# Reshaping a Minibinder Against a PBP-Family Protein

The target is a phospholipid-binding protein of the PBP family from Actinomycetes; the sequence may be one domain of it.

Target sequence: MADQARDRATGPEGARDTGRGDVSSAGPSHSPASDLELRSPAFSEGASIPQRYSRQGGNEVPPLEWTRVPEGTEELALLCEDPDAPGGVFTHWVVTSIPPETARIDDALSAGAELGQNDFGELGWSGPQPPVGDGEHRYFFRLYAVDRPLGLGEGASAEDVHAAVDEHILATDTLVGLFAR

Starting binder, 72 residues: MKIYTKEEKEAQREEYFEYLEERLKEEMNLTEEEAYDLLVEVGEYESGSVGFLFPLSFEDVLELVKEYLANQ

The predicted pose of the binder on its target:
């Protein structure tokens, strides 16, 4: 079937921001056969993260959902990182051992996903707490679909995840939320 | 977003700690050793780790230091 060639050849004349062009062409590990999509019912891409999920506002675990987990996925891993923090990149959430058949974070956690250590020194989610007046910080929620178990266990760091997924990524997707105090 | 190695992240943190130290030294007229020790003490008092300081602005850190000293 020449569907990909047709898409390439006839690419909509406005294909520049169809939203998926760059991701589709990024490389084999991000192939169209695995259009992994991460979203939240609580906020849209580039929108504000509601106060209830912030560290001082309630510190509730934000809802996340995903679709189109590629065939061959052995594990999913989730990170939330803020590159705008004063001391450099700051990790808010590490979740590993997410079963590939799950589609929501609450189901994954109930099904035995493992919590890593965030940069507050806590396991699991610790919400945004950027300095007052520092403007909006960007919170990057990133989902990895990998072709082997990572073997990291409870307490893994974001950096452990980054190193472990290298060369094993079948797909990834990113959702960006904003928060300011 | 750039993916940071453990080493790169540690370097960012070391740089920020030095910044906090210099600012605290100037703001409170401390020696380098006094500023360093005080930052370590405050971070450990607040959370058991100096890592607690890294998401904070200097203004937040200064307020914590002043509160810490007032309670000694």
């Amino acid at each position: 079937m020449a569907d990909q060639a047709r898409d390439r050849a006839t690419g909509p004349e406005g294909a520049r921001d169809t939203g998926r062009g760059d991701v589709s062409s990024a490389g084999p590990s991000h192939s169209p056969a695995s259009d992994l999509e991460l979203r939240s019912p609580a906020f849209s891409e580039g929108a504000s993260i509601p106060q209830r999920y912030s560290r001082q506002g309630g510190n509730e675990v934000p809802p996340l959902e995903w679709t189109r987990v590629p065939e061959g996925t052995e594990e999913l891993a989730l990170l939330c990182e803020d590159p705008d923090a004063p001391g450099g990149v700051f990790t808010h959430w590490v979740v590993t051992s997410i079963p590939p058949e799950t589609a929501r974070i609450d189901d994954a956690l109930s099904a035995g996903a493992e919590l890593g250590q965030n940069d507050f020194g806590e396991l699991g989610w610790s919400g945004p707490q950027p300095p007052v007046g520092d403007g909006e910080h960007r919170y990057f929620f990133r989902l990895y679909a990998v072709d082997r178990p990572l073997g990291l266990g409870e307490g893994a760091s974001a950096e452990d995840v980054h190193a472990a997924v290298d060369e094993h990524i079948l797909a990834t997707d990113t959702l960006v939320g904003l928060f300011a105090r | 977003m750039k993916i940071y190695t453990k080493e790169e992240k540690e370097a960012q943190r070391e740089e920020y700690f030095e910044y906090l130290e210099e600012r605290l030294k100037e703001e409170m007229n401390l020696t380098e050793e006094e500023a360093y020790d005080l930052l370590v003490e405050v971070g450990e008092y607040e959370s058991g780790s100096v890592g607690f300081l890294f998401p904070l602005s200097f203004e937040d850190v200064l307020e914590l230091v002043k509160e810490y000293l007032a309670n000694q």

Every structure and every binding effect described here is a model's prediction, and none should be read as an experimental finding.

## 1. S47G and P55Q

The first round changed two binder residues. S47, in helix 2, had no steady contact with the target. P55, in helix 3, lay against the target's F90. The substitutions were S47G and P55Q.

The binder with S47G and P55Q was predicted to bind the target more avidly than the starting design, and it became the best design so far. In the model, Q55 still lay against F90, and it also reached F120 and Q129, with its side chain hydrogen-bonding to the backbone of Q129. The neighboring F54 gained contact with F90, while Q12 lost a hydrogen bond to the backbone of V89. The polar reach of glutamine probably helped, but G47 came with it, so the gain cannot be assigned to either alone.

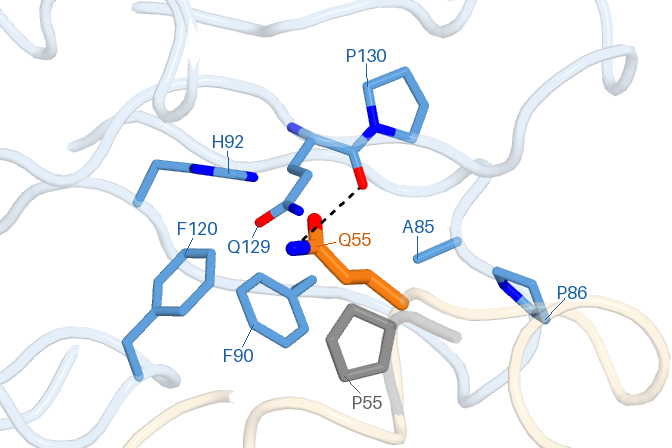
P55Q, with the old side chain in gray, the new one in orange and target residues A85, P86, F90, H92, F120, Q129 and P130 in blue. In every panel, a dashed line is a polar contact in that particular model; only those that persist from model to model count as bonds in the text.

## 2. K6R

K6, in the binder's helix 1, rested against the target's E159 and formed a salt bridge with D160. The substitution K6R kept the positive charge but changed the shape of the group carrying it.

K6R was predicted to make binding no different, so K6 stayed. R6 held both of the old contacts and added a hydrogen bond to S157, while Q12 regained its bond to the backbone of V89. A likely reading is that the positive charge matters most here, and both residues supply it.

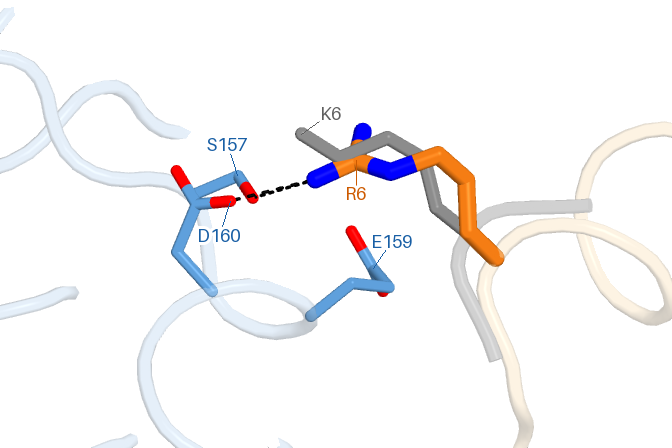
K6R, drawn with target residues S157, E159 and D160.

## 3. K6E

The same position was then given the opposite charge. K6 again started from its contact with E159 and its salt bridge with D160, and the substitution was K6E.

This binder carrying K6E was predicted to underperform the best design so far in binding the target, and it was set aside. E6 still touched E159, but the salt bridge with D160 was gone. The probable reason is charge: a negative side chain had been placed beside two negative target residues.

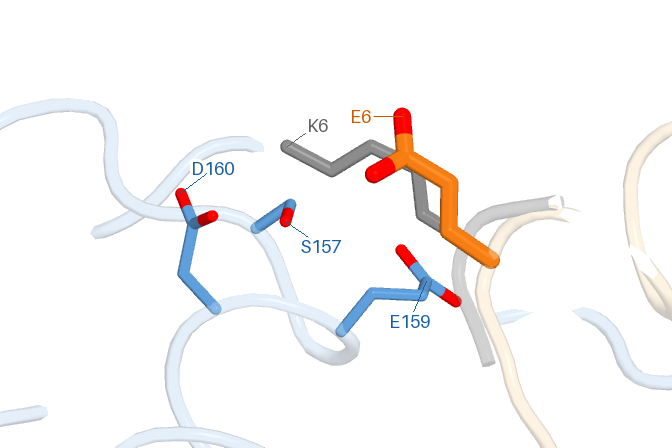
K6E, drawn with target residues S157, E159 and D160.

## 4. F54I and Q55T

This round altered two neighbors in helix 3. F54 lay against G87 and F90 of the target, and its backbone was hydrogen-bonded to the backbone of G87. Q55 touched F90, F120 and Q129 and bonded to the backbone of Q129. The substitutions were F54I and Q55T.

The binder with F54I and Q55T was predicted to bind the target far less avidly than the best design so far, which was kept. I54 retained the backbone bond and the contact with F90 but lost its side-chain contact with G87. T55 kept F90 and F120 but lost Q129 altogether. Both side chains were smaller than those they replaced, which may have cost contact, though the round does not show which loss mattered more.

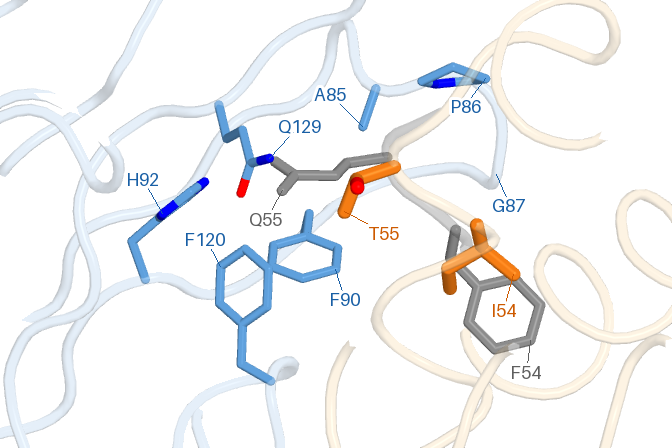
F54I and Q55T, drawn with target residues A85, P86, G87, F90, H92, F120 and Q129.

## 5. Y16D and D60Y

Y16, in helix 1, lay against the target's P86 and G87. D60, in helix 4, touched P131. The substitutions Y16D and D60Y removed an aromatic ring from one place and added one at the other.

Together, Y16D and D60Y were predicted to make binding much weaker, and neither was kept. Y60 did well by its contacts, meeting P131 and V132 and hydrogen-bonding to the backbone of V132. D16, however, kept only a faint contact with G87, and K9 lost its hydrogen bond to T91. The small, charged D16 was probably a poor substitute for tyrosine beside P86, but the pair was not separated.

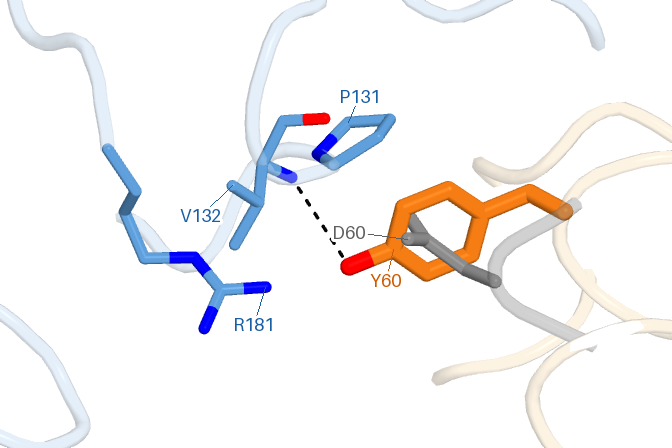
D60Y, drawn with target residues P131, V132 and R181.

## 6. K9F and Q55H

K9, in helix 1, was among the binder's busiest residues: it formed salt bridges with the target's D119 and E159, a hydrogen bond to T91, and contacts with V89 and E159. Q55 had the contacts already described. The substitutions were K9F and Q55H.

This binder carrying K9F and Q55H was predicted to underperform the best design so far in binding the target, and it was not carried forward. F9 touched V89, E159 and H162 but could form no salt bridge. H55 kept F90 and F120 while losing Q129 and the bond to its backbone. The binder also settled differently on the target, with M1 leaving E81, P83 and F140. Loss of the positive charge at position 9 is a plausible cause, but H55 may share the blame.

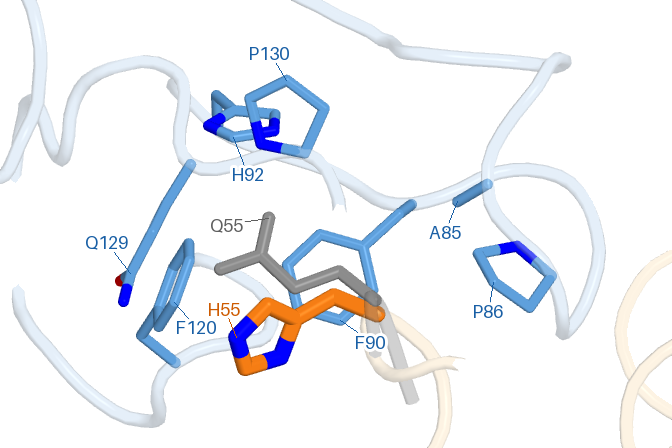
Q55H, drawn with target residues A85, P86, F90, H92, F120, Q129 and P130.

## 7. F54Q and L56M

F54 was changed again, this time to a polar residue. It started from its contacts with G87 and F90 and its backbone bond to G87. Its neighbor L56, in a loop, had only slight contact with P86, Q129, P131 and R181. The substitutions were F54Q and L56M.

The binder with F54Q and L56M was predicted to bind the target about as avidly as the best design so far, which remained unchanged. Q54 kept the backbone bond and the contact with F90, and M56 stayed lightly placed near P86 and P131. An aromatic ring at position 54 therefore seems not to be essential, at least alongside M56.

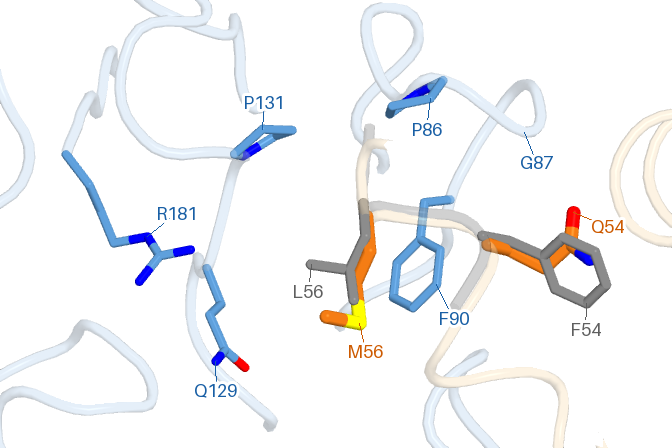
F54Q and L56M, drawn with target residues P86, G87, F90, Q129, P131 and R181.

## 8. F54I and S57A

Isoleucine returned to position 54 with a different partner. F54 had the same contacts as before, and S57, in a loop, lay against the target's P131. The substitutions were F54I and S57A.

F54I and S57A were predicted to make binding much weaker, and the best design so far stood. A57 still touched P131. I54 kept its backbone bond to G87 but lost side-chain contact with both G87 and F90, and the whole binder shifted. The contacts do not fully explain why isoleucine fared so badly here when glutamine had been tolerated.

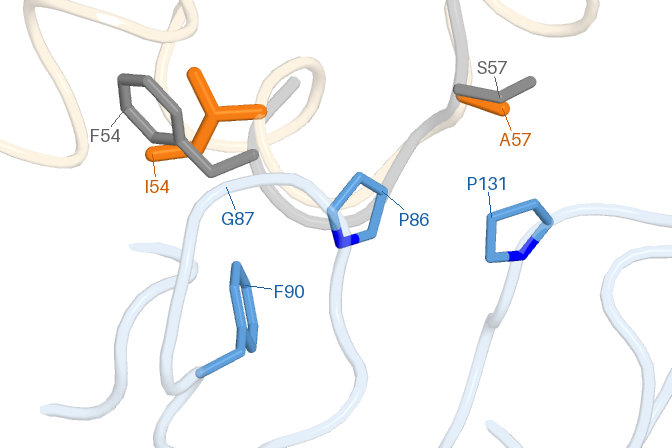
F54I and S57A, drawn with target residues P86, G87, F90 and P131.

## 9. I3Y and Q12I

I3, in the loop at the start of the binder, lay against the target's H162. Q12, in helix 1, touched G88. The substitutions were I3Y and Q12I.

This binder carrying I3Y and Q12I was predicted to outperform the best design so far in binding the target, and it took that place. Y3 kept H162 and added a hydrogen bond to R142, while I12 had only light contact with G87 and G88. Elsewhere, K9 gained a hydrogen bond to the backbone of V89, and D60 a salt bridge with R181. Tyrosine's ability to combine ring contact with a hydrogen bond may have helped, though Q12I was not tested apart from it.

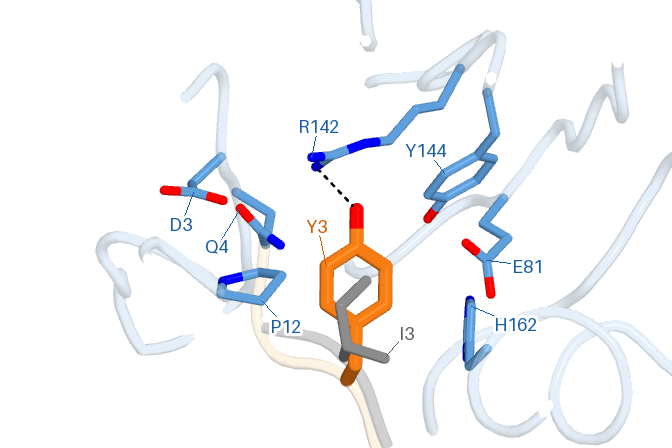
I3Y, drawn with target residues D3, Q4, P12, E81, R142, Y144 and H162.

## 10. Y3R

The new Y3, touching H162 and bonded to R142, was itself replaced. The substitution Y3R exchanged an aromatic ring for a long, positively charged chain.

The binder with Y3R was predicted to bind the target about as avidly as the best design so far, so Y3 stayed. R3 still lay against H162 and traded the bond to R142 for one to the backbone of H162. One polar contact probably made up for the other.

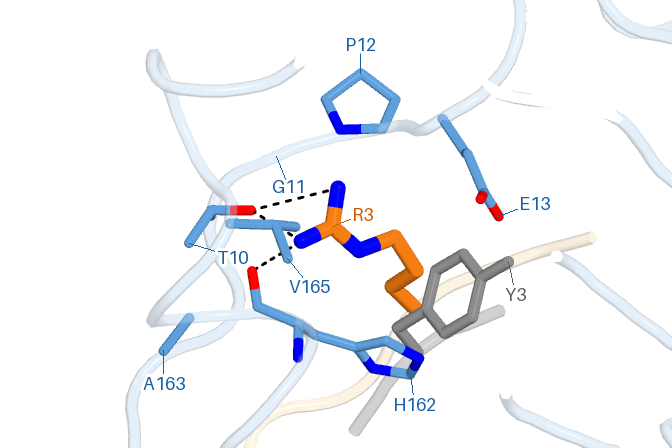
Y3R, drawn with target residues T10, G11, P12, E13, H162, A163 and V165.

## 11. M1D

M1, the binder's first residue, lay against E81, P83, V89 and F140 of the target. The substitution M1D put a small acid in place of this greasy side chain.

M1D was predicted to make binding no different, and M1 was retained. D1 gave up all four contacts but formed a salt bridge with R142, while Y3 lost its own bond to that arginine. The new charge pairing probably offset the lost nonpolar contact.

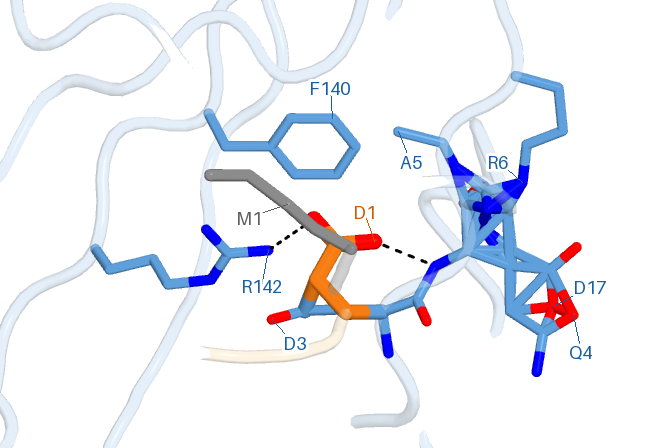
M1D, drawn with target residues D3, Q4, A5, R6, D17, F140 and R142.

## 12. G47D and L56Y

G47, carried since the first round, had slight contact with R55, F120 and E122 of the target. L56 was similarly light against P86, Q129, P131 and R181. The substitutions G47D and L56Y offered larger, more polar side chains at both positions.

This binder carrying G47D and L56Y was predicted to underperform the best design so far by a wide margin in binding the target, and both substitutions were dropped. Yet D47 formed a salt bridge with R55 and touched F120, and Y56 met P131 and hydrogen-bonded to R181. Against these gains, the binder shifted: Y4 lost V89, K6 lost its contact with E159, and D60 came near the like-charged D134. New local contacts may have come at the expense of the wider fit.

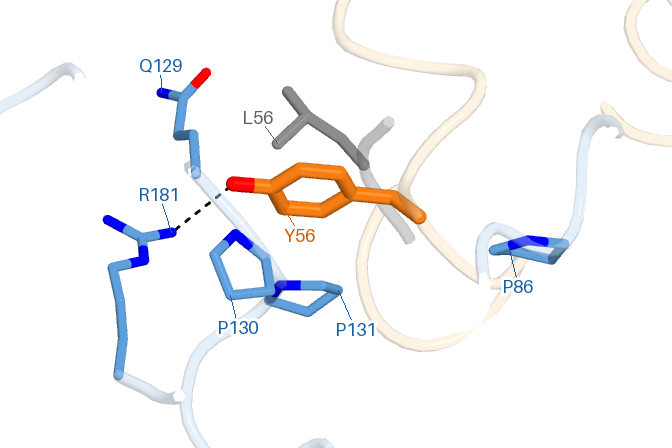
L56Y, drawn with target residues P86, Q129, P130, P131 and R181.

## 13. F52I

F52, in helix 3, lay against F120 and Q129 of the target. The substitution F52I, made alone, replaced the aromatic ring with a smaller nonpolar side chain.

The binder with F52I was predicted to bind the target more avidly than the best design so far, and it was carried forward. I52 kept F120 but lost Q129, while the side chain of Q55 gained a hydrogen bond to the backbone of Q129. The smaller residue may have left Q55 more room, but the contacts alone do not settle the matter.

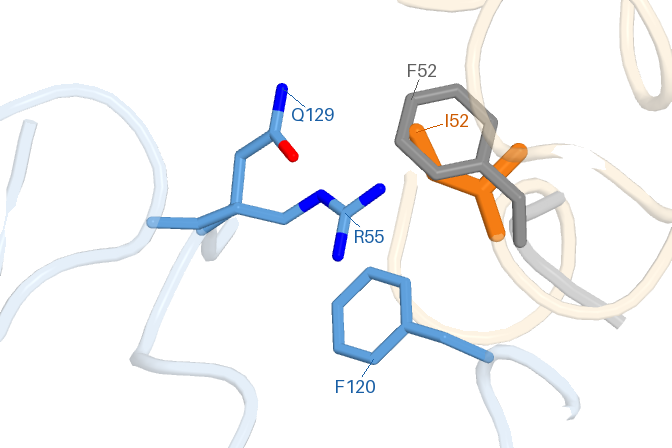
F52I, drawn with target residues R55, F120 and Q129.

## 14. K9R and Y16R

K9 now had salt bridges with D119 and E159 and hydrogen bonds to T91 and the backbone of V89. Y16 still lay against P86 and G87. The substitutions were K9R and Y16R.

K9R and Y16R were predicted to make binding weaker, and neither was kept. R16 touched the same two residues as tyrosine had. R9 preserved both salt bridges but lost both hydrogen bonds, which may account for the drop, although the effect of R16 was not isolated.

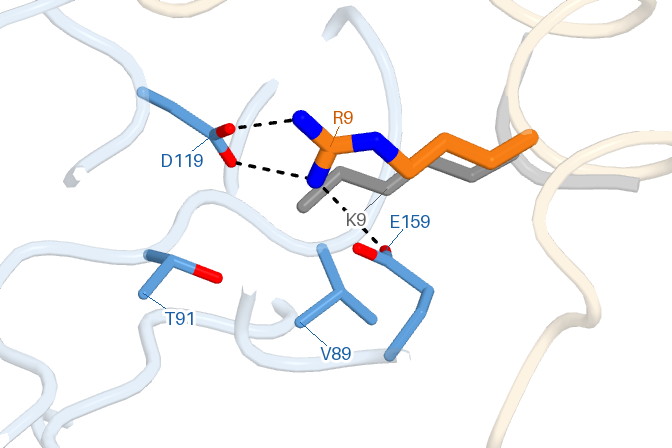
K9R, drawn with target residues V89, T91, D119 and E159.

## 15. Q55P

The last substitution, Q55P, put the starting residue back at position 55. Q55 touched F90, F120 and Q129 and bonded to the backbone of Q129.

This binder carrying Q55P was predicted to underperform the best design so far by a wide margin in binding the target, so Q55 was kept. P55 still met F90 and F120, but contact with Q129 was lost and the binder shifted. Proline's side chain cannot form the hydrogen bond that glutamine made, which is a likely part of the reason.

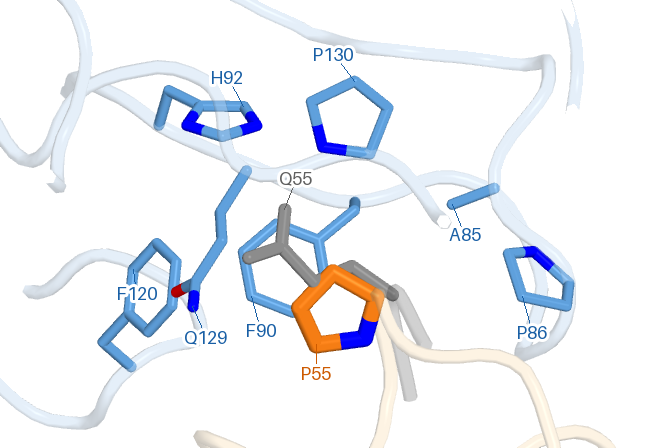
Q55P, drawn with target residues A85, P86, F90, H92, F120, Q129 and P130.

## The final design

The overall best was the binder from round 13, carrying S47G, P55Q, I3Y, Q12I and F52I. It was predicted to bind far better than the starting design.

Final binder: MKYYTKEEKEAIREEYFEYLEERLKEEMNLTEEEAYDLLVEVGEYEGGSVGILFQLSFEDVLELVKEYLANQ

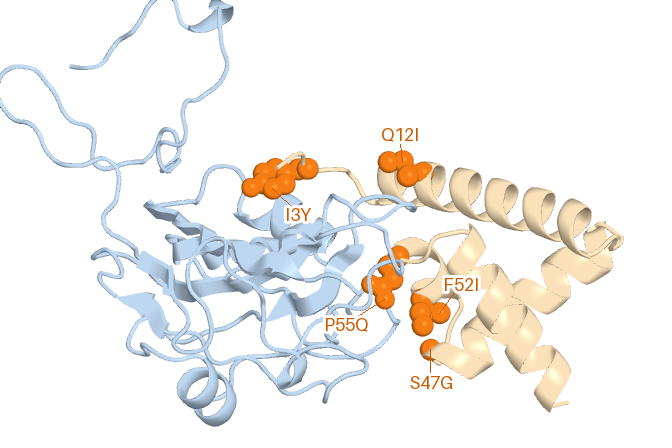
The whole final complex, with the target in pale blue, the binder in pale orange and the side chains that differ from the start as orange spheres.

## What this target wants from a binder

The predictions favor a positive charge on the binder's helix 1, facing the target's acidic D119, E159 and D160. At position 6, lysine and arginine served equally well and glutamate did worse. At position 9, lysine looks best, since both alternatives scored lower, though each was tried with a second change. Tyrosine at position 16 suits P86 and G87; aspartate and arginine there both appeared in weaker designs, again never alone.

Position 55 gives the clearest lesson. Glutamine, which touches F90 and F120 and bonds to the backbone of Q129, was favored, and proline in its place was costly. Threonine and histidine also lost that bond, in weaker designs that carried other changes. Next to it, isoleucine suited position 52 against F120 but appeared in two much weaker pairs at position 54, where phenylalanine or glutamine seems safer.

The binder's first residues are more forgiving. Position 3 accepted tyrosine or arginine beside H162, and position 1 accepted methionine or aspartate. The predictions advise against reversing the charge at position 6, and suggest caution about adding bulk at positions 47 and 56 together: new contacts there did not make up for a disturbed fit.